Nanobody substitutions against a RinA family phage transcriptional regulator

The site on this RinA family regulator from Enterococcaceae is a mostly helical surface where aliphatic side chains lie among charged and polar ones. A binder has to cover the greasy patches without burying a charge or hydrogen-bonding group that has no partner. All structures and binding effects here are computed in silico, and none is measured.

Target sequence: MGRNDYLINELDRKFANYYNYNKEIAIRKEELKMREADENIGGGKSNIRSNPVELQVIKELSDPYIVNRQLWKKGIKETLEEQDEEVKVLMELKYWGTDSWMDWASFGKKHGYSKPTIYRIRQKVLFGFARKIGEIN

Starting nanobody (VHH): QVKLEESGGGLVQAGGSLRLSCAASGRTSRINVMGWFRQTPGKERELVAAINWNIDITHYADSVKGRFTISRDNAKSTVYLQMNSLKPEDTAVYYCAAWGNPNYFKYWGPGTQVTVSS

Structure prediction before any mutation:
């Protein structure tokens, strides 16, 4: 298995998870609220008092779990908006639609694409996404 | 240590625009989040806008959504607040703030006055 195959599979999983990111982010935000009392210990040297609403905003903006999922969600949306309509529809069907159960070769055959062609389309889309999220140049 | 210096405040007529800048110096590689607060005399300080320093994920107070835009230029270690469609109720001292790593330290600028006349 080549390095590109490993990367493509990782990007594939992120892309497929698109409609779950909002729920995952919301759950994490609630987890951060539950820890608020334990994190009210002043570690900074500021004379300015922080209120709980401001602290929650800063925690959410700093949290790697939330930050990464917002980045991936935005990257997927922007990647699809850049595709022509035919490719966008293909990706929606394969990742989130009625064809999501199919492997890529079978999906390509159903929609009139050879195996090399559907894998080329997949790779182009996923590498476009990878560039938007900083995984490749 | 991080030092913050605001600029761009002043007097403007209602409906006008201002652009605030906050230049950071010192150990700026440790900044995770920067933001703008504002305060009027006798009132609590209010978070106006904040941005993740490494990616463009932002937060805005409801009172400024659609009118204010926060942005960053990491090469200049600077965050900006573009304030459009200004109202008299936007009159305040605006403070730049930065949060870093390790957690919980924060730095504040001295503030810059924004006055919006009707």
């Amino acid at each position: 298995m080549g390095r590109n195959d490993y990367l493509i599979n990782e990007l594939d999983r992120k892309f497929a998870n698109y409609y779950n990111y909002n729920k995952e982010i919301a759950i994490r935000k609630e987890e951060l609220k539950m820890r608020e009392a334990d994190e009210n210990i002043g570690g900074g040297k500021s004379n300015i008092r922080s209120n709980p609403v401001e602290l929650q905003v800063i925690k959410e903006l700093s949290d790697p779990y939330i930050v990464n999922r917002q980045l991936w969600k935005k990257g997927i949306k922007e990647t699809l908006e850049e595709q022509d309509e035919e490719v966008k529809v293909l990706m929606e069907l394969k990742y989130w639609g009625t064809d999501s159960w199919m492997d890529w070769a079978s999906f390509g055959k159903k929609h009139g694409y050879s195996k090399p062609t559907i894998y080329r389309i997949r790779q182009k889309v996923l590498f476009g996404f990878a560039r938007k999220i900083g995984e490749i140049n | 240590q991080v030092k913050l210096e605001e600029s761009g405040g002043g007097l403007v007529q209602a409906g006008g625009s201002l652009r605030l800048s906050c230049a950071a110096s010192g150990r700026t590689s440790r900044i995770n989040v920067m933001g703008w607060f504002r305060q009027t005399p006798g009132k609590e300080r209010e978070l106006v806008a904040a941005i993740n320093w490494n990616i463009d994920i932002t937060h805005y107070a409801d009172s400024v959504k659609g009118r204010f835009t926060i942005s960053r230029d990491n090469a200049k270690s600077t965050v900006y607040l573009q304030m459009n469609s200004l109202k008299p109720e936007d009159t305040a001292v605006y403070y730049c703030a930065a949060w870093g790593n390790p957690n919980y330290f924060k730095y504040w600028g001295p503030g810059t006055q924004v006055t919006v006349s009707s």

Residues are numbered sequentially along each chain, not by an antibody scheme. Substitutions are always in the binder and are made on the best design so far. At the outset, the binder's CDR2 meets target V57, L61, V67, Q70 and L71, CDR1 meets target L61, CDR3 meets target E39 and I58, and the framework meets target I48, E54 and V57.

Design 1. The V33I, I51T variant's predicted affinity is seemingly about the same as the starting design's. In CDR1, the longer I33 keeps target L61 and also reaches target I58, while CDR2 position 51 only grazes that leucine with either side chain. Binder D56 gains a salt bridge to target K74, but the additions bring no clear benefit, and the starting design stays.

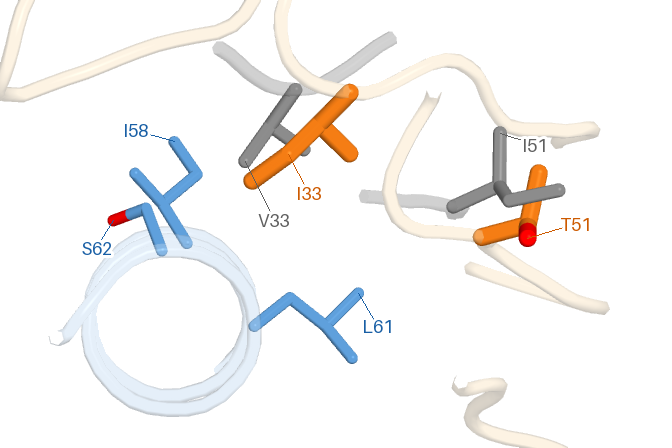
V33I and I51T near target I58, L61 and S62, with old side chains gray, new ones orange and target residues blue. The close-ups each come from a single predicted structure, whose polar contacts are dashed; a bond that most other predictions lack is treated as absent in the text.

Design 2. With I57Y, W99I and K106E applied, predicted binding is enhanced. Y57 in CDR2 keeps target L61 and Q70 and trades V67 for I66; a tyrosine plausibly suits this mix of greasy and polar neighbors. In CDR3, the smaller I99 still covers target I58, and E106 has no stable contact. Binder N32 gains a hydrogen bond to target S62, and binder R45 and D56 form salt bridges with target E54 and K74. All three substitutions carry forward, sharing the credit.

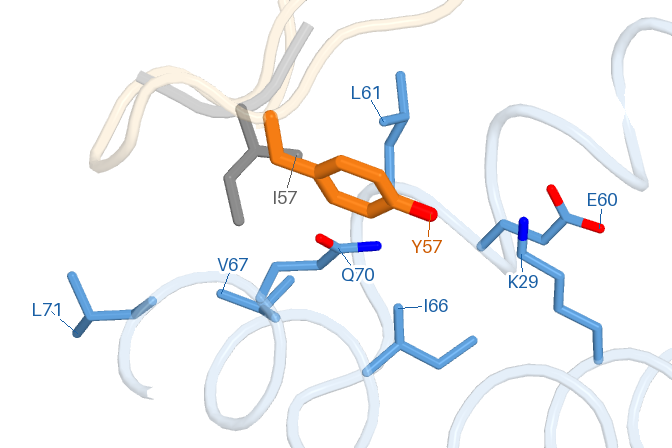
I57Y among target E60, L61, I66, V67 and Q70.

Design 3. As long as Y57I and Y104F are included, the binder is expected to underperform the best design so far. I57 returns from target I66 to V67, and the polar links to target S62 and K74 disappear. In CDR3, F104 rests on target R49, whereas the tyrosine only brushed target I58. Losing the ring at 57 is the likelier cost, though neither change is isolated. Design 2 stays.

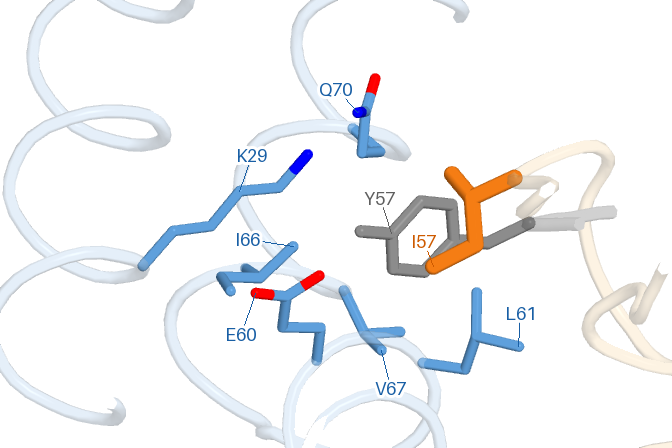
Y57I among target L61, I66, V67 and Q70.

Design 4. Taken as a pair, A50V and Y104W may well bind much less tightly, according to the prediction. No reliable pose emerges, so the new contacts are unknown. Binder A50 had lain just at the edge of target V57 and L61, and a branched side chain might crowd that spot, but the tryptophan's share cannot be separated. Both are dropped.

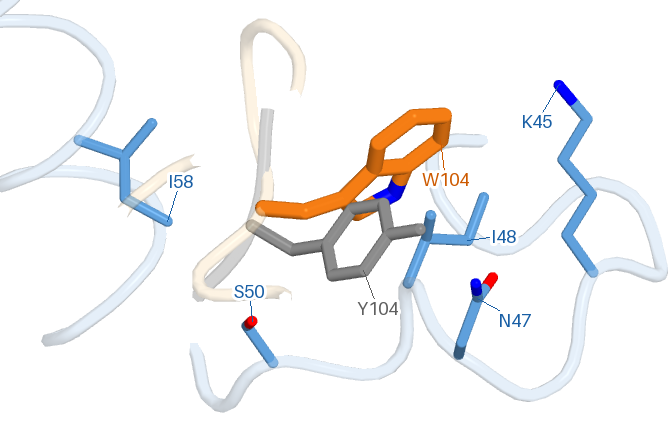
Y104W laid onto the earlier design's pose, near target N47, I48 and I58.

Design 5. For the binder carrying V33Y and N103H, the modelled association is strongly disfavored, with no dependable placement on the target. Binder V33 had sat against target L61, and N103 of CDR3 against target I58. Rings may be too bulky for one or both spots. Neither is kept.

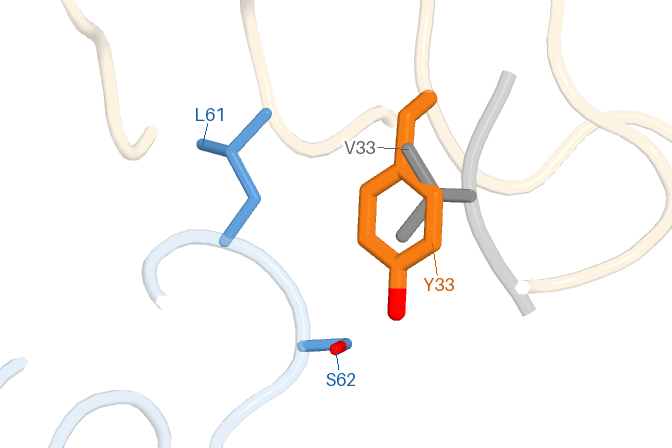
V33Y beside target L61 and S62.

Design 6. Relative to the best design so far, T58D with I99L strengthens the predicted association. Position 58 in CDR2 still only skims target L61, and L99 covers target I58 as the isoleucine did. Binder R45 adds a hydrogen bond to the backbone of target R49. The contacts at the substituted positions do not explain the gain. Both substitutions carry forward.

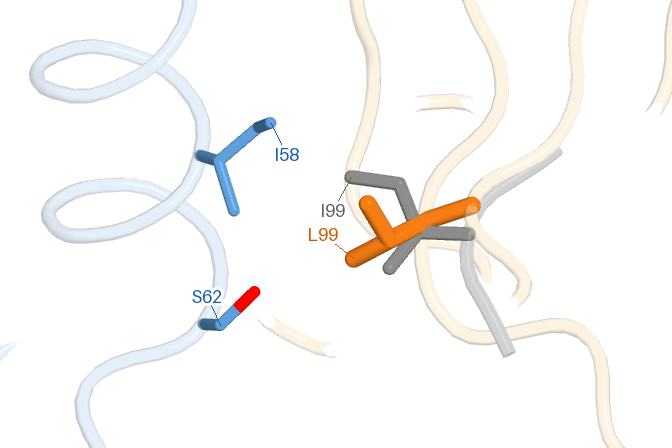
I99L beside target I58 and S62.

Design 7. The I51S, I55K, L99W, P102T variant's computed affinity is seemingly far lower. Binder I55 had covered target V67 and L71, but K55 keeps only the valine, and a charged side chain probably suits this greasy patch poorly. S51 remains marginal, and T102 loses the proline's faint touch on target I58. W99 adds target S62 to I58 and binder H59 gains target L61, without rescuing the design. Design 6 stays.

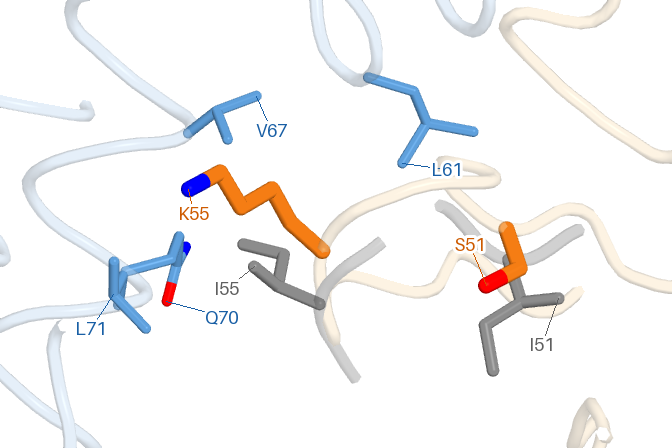
I55K and I51S near target L61, V67, Q70 and L71.

Design 8. With Y104R and F105L applied, binding is predicted to be enhanced. Both CDR3 positions lose stable contact, giving up target I48, R49 and I58, and binder F37 and R45 lose their links to target E54 and R49. In exchange, binder V33 reaches target S62, Y57 reaches target E60, and the backbone of L47 hydrogen-bonds to target E54. Any benefit appears indirect, perhaps from a slight reseating. Both carry forward.

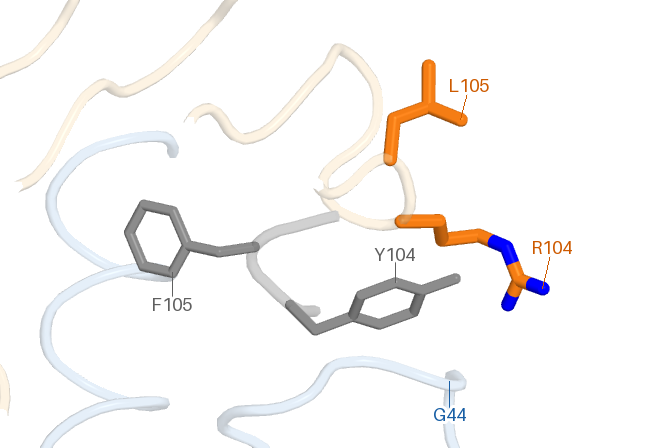
Y104R and F105L near target G44, with the old binder laid onto the new pose.

Design 9. As long as A50P, N52H and R104N are included, the binder is expected to fall far short of the best design so far. Binder N52 in CDR2 had hydrogen-bonded to the backbone of target L61; H52 merely rests against target L61 and V67. P50 presses on target V57 and L61, and N104 stays out of contact. The pose shifts, moving binder Y57 from target I66 and Q70 to V57 and a hydrogen bond with E60. The lost backbone bond may have anchored the loop. Design 8 stays.

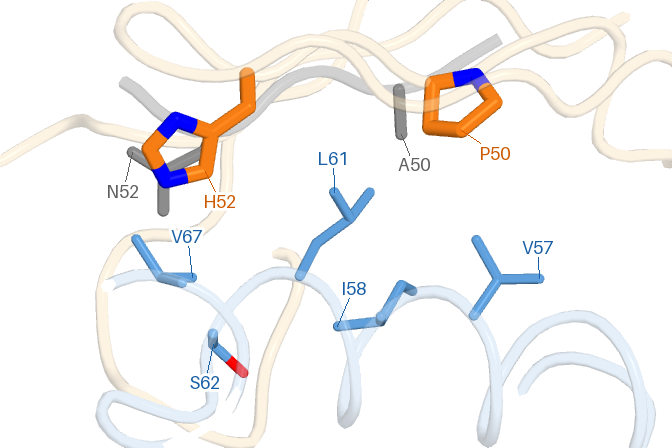
N52H and A50P near target V57, L61 and V67.

Design 10. Taken together, V33P, I51L, I55Y and L99N may well bind far less tightly in the model, which finds no convincing pose. Three of them alter aliphatic side chains that covered target L61, V67, L71 and I58, so disrupted hydrophobic packing is a reasonable guess. None is kept.

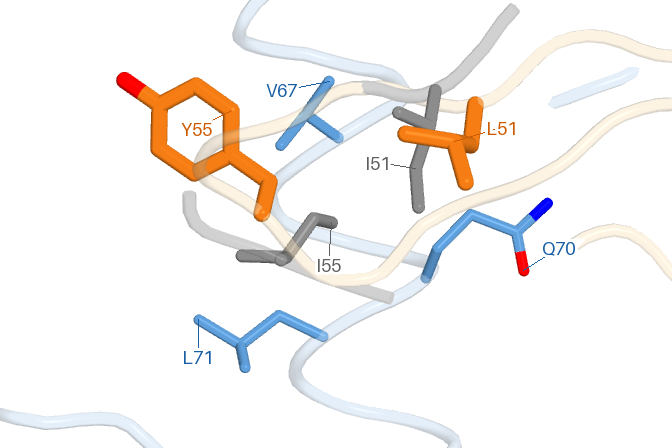
I55Y and I51L near target V67, Q70 and L71.

Design 11. For the binder carrying N52L, I55V and L99V, the predicted association is heavily disfavored, and its position is unresolved. A leucine side chain cannot hydrogen-bond to the backbone of target L61, and the shorter valines may not reach as well toward target V67, L71 and I58. All are dropped.

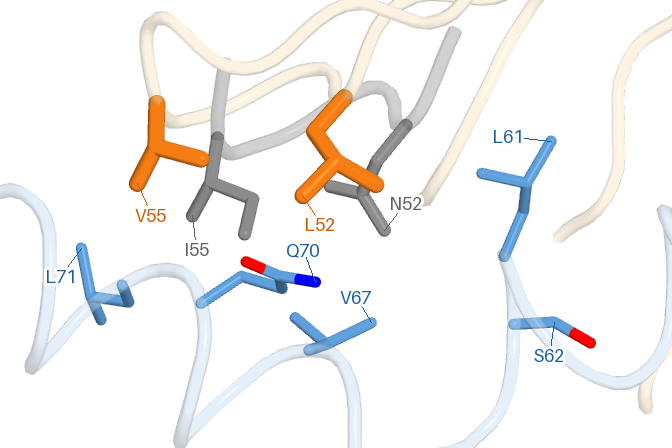
N52L and I55V near target L61, V67 and L71.

Design 12. Relative to the best design so far, I55F with H59I greatly weakens the computed association, leaving no trustworthy pose. In CDR2, I55 had covered target V67 and L71, and H59 target V57 and L61. Both replacements are hydrophobic, which suggests that greasiness alone is not enough here. Design 8 stays.

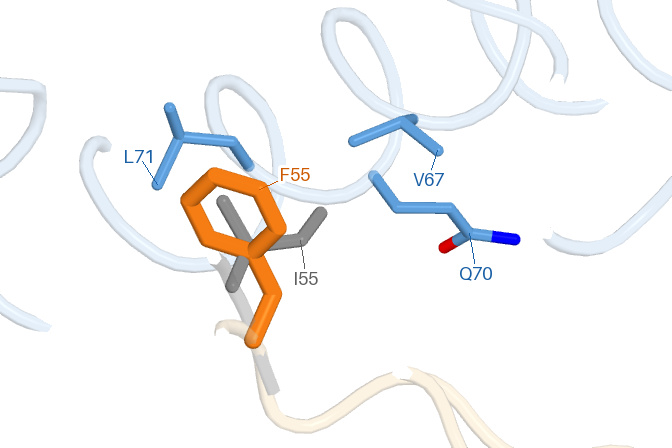
I55F beside target V67, Q70 and L71.

Design 13. The N52W, I55F variant's predicted affinity is seemingly much lower, again without a credible pose. Large rings replace both the asparagine that bonded to target L61 and the isoleucine on target V67 and L71, possibly overfilling the space under CDR2. Neither is kept.

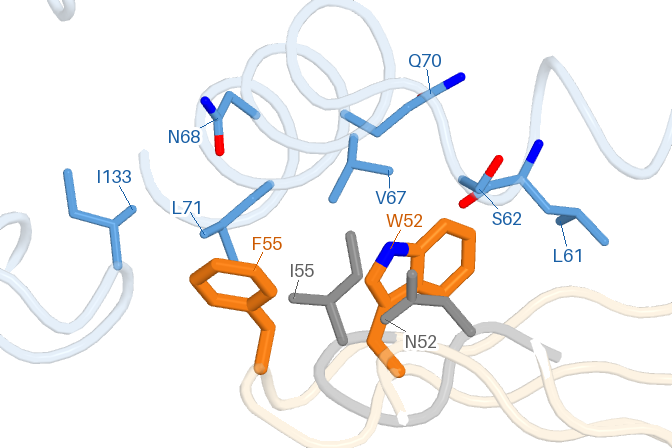
I55F and N52W near target L61, S62, V67 and L71.

Design 14. With M34V, L99I, N101M and R104F applied, modelled binding is enhanced. Where the arginine had no stable partner, F104 lies on target R49 and L55, a sensible setting for a ring, which can cover both a leucine and an arginine's aliphatic stem. I99 spans target I48 and I58, M101 brushes target I58 and S62, and V34 in CDR1 stays out of contact. Binder V33 gains target I58, F37 regains target E54, and E106 hydrogen-bonds to the backbone of target I48. All four carry forward, none tested singly.

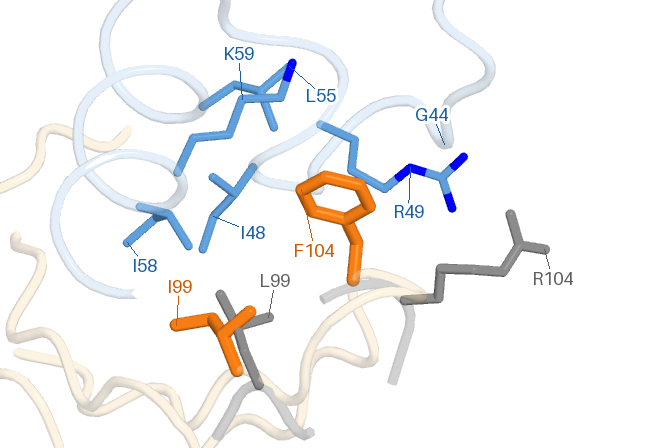
R104F and L99I near target I48, R49, L55 and I58.

Design 15. As long as H59R and F104W are included, the binder is predicted to track the best design so far closely. R59 keeps target V57 and L61 and forms a salt bridge with target E60, but nears the like-charged target K29. W104 adds target I48 and I58, while binder Y57 loses target E60 and E106 loses its hydrogen bonds to the target backbone. Gains and losses may cancel. Design 14 stays.

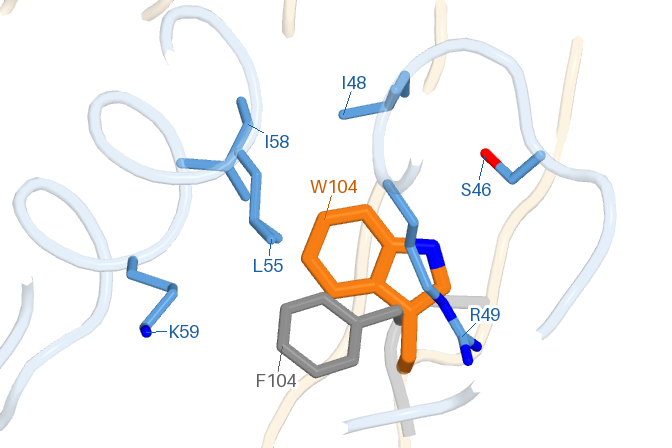
F104W among target I48, R49, L55 and I58.

Design 16. Taken as a set, A50S, N52Q, I55Y and F104Y may well bind far less tightly, the prediction giving no reliable pose. Q52 keeps an amide but extends it, perhaps too far for the backbone of target L61, and Y55 again brings a ring to target V67 and L71. The hydroxyls added at 50 and 104 cannot be judged separately. All are dropped.

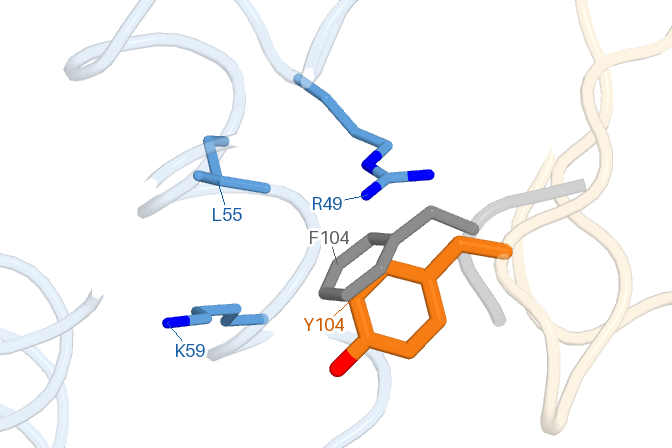
F104Y laid onto the earlier design's pose, near target R49, L55 and K59.

Design 17. For the binder carrying I51V and D56Q, the predicted association is on par with the best design so far. V51 grazes target L61 as before. In CDR2, neutral Q56 gives up the salt bridge and hardly meets target K74, and binder Y57 loses target E60, so neither contact looks essential. Design 14 stays.

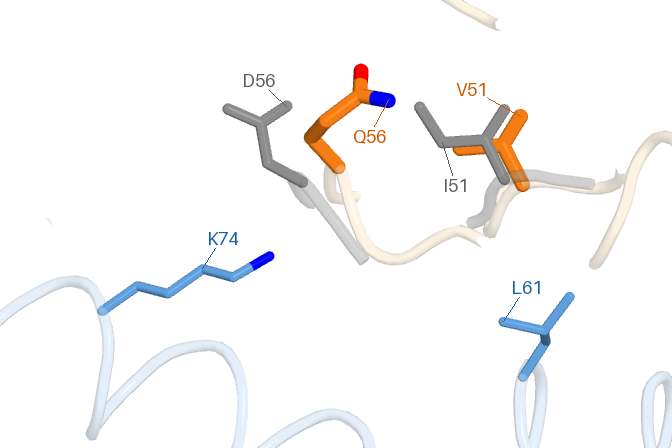
D56Q and I51V near target L61 and K74.

The overall best is design 14, with a confidently modelled interface and far better predicted binding than the start. It carries M34V, I57Y, T58D, W99I, N101M, Y104F, F105L and K106E.

Final sequence: QVKLEESGGGLVQAGGSLRLSCAASGRTSRINVVGWFRQTPGKERELVAAINWNIDYDHYADSVKGRFTISRDNAKSTVYLQMNSLKPEDTAVYYCAAIGMPNFLEYWGPGTQVTVSS

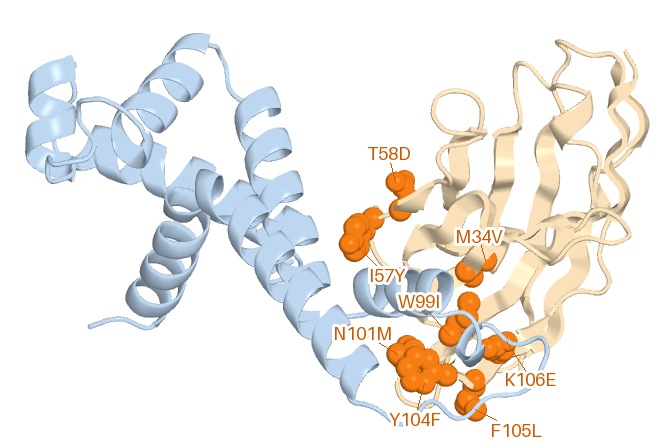
The final complex, with the target pale blue, the binder pale orange and side chains that differ from the start as orange spheres.

The predictions favor a binder that covers the target's aliphatic residues with closely fitted side chains. In CDR2 that means N52 bonded to the backbone of target L61, I55 on target V67 and L71, Y57 across target E60, L61, I66 and Q70, and H59 or perhaps arginine over target V57. They also favor valine or isoleucine at binder 33, isoleucine or leucine at 99 against target I58, and phenylalanine or tryptophan at 104 against target R49 and L55. Binder F37, L47, E106 and W108 complete the interface around target I48 and E54, with E106 bonding to the backbone of target I48 and R49.

Binder positions 51 and 56 look tolerant, and extra salt bridges alone promise little. The predictions argue against replacing binder A50, N52 or I55, or putting tyrosine or proline at 33. Every design that does so fares far worse, although each also carries other substitutions.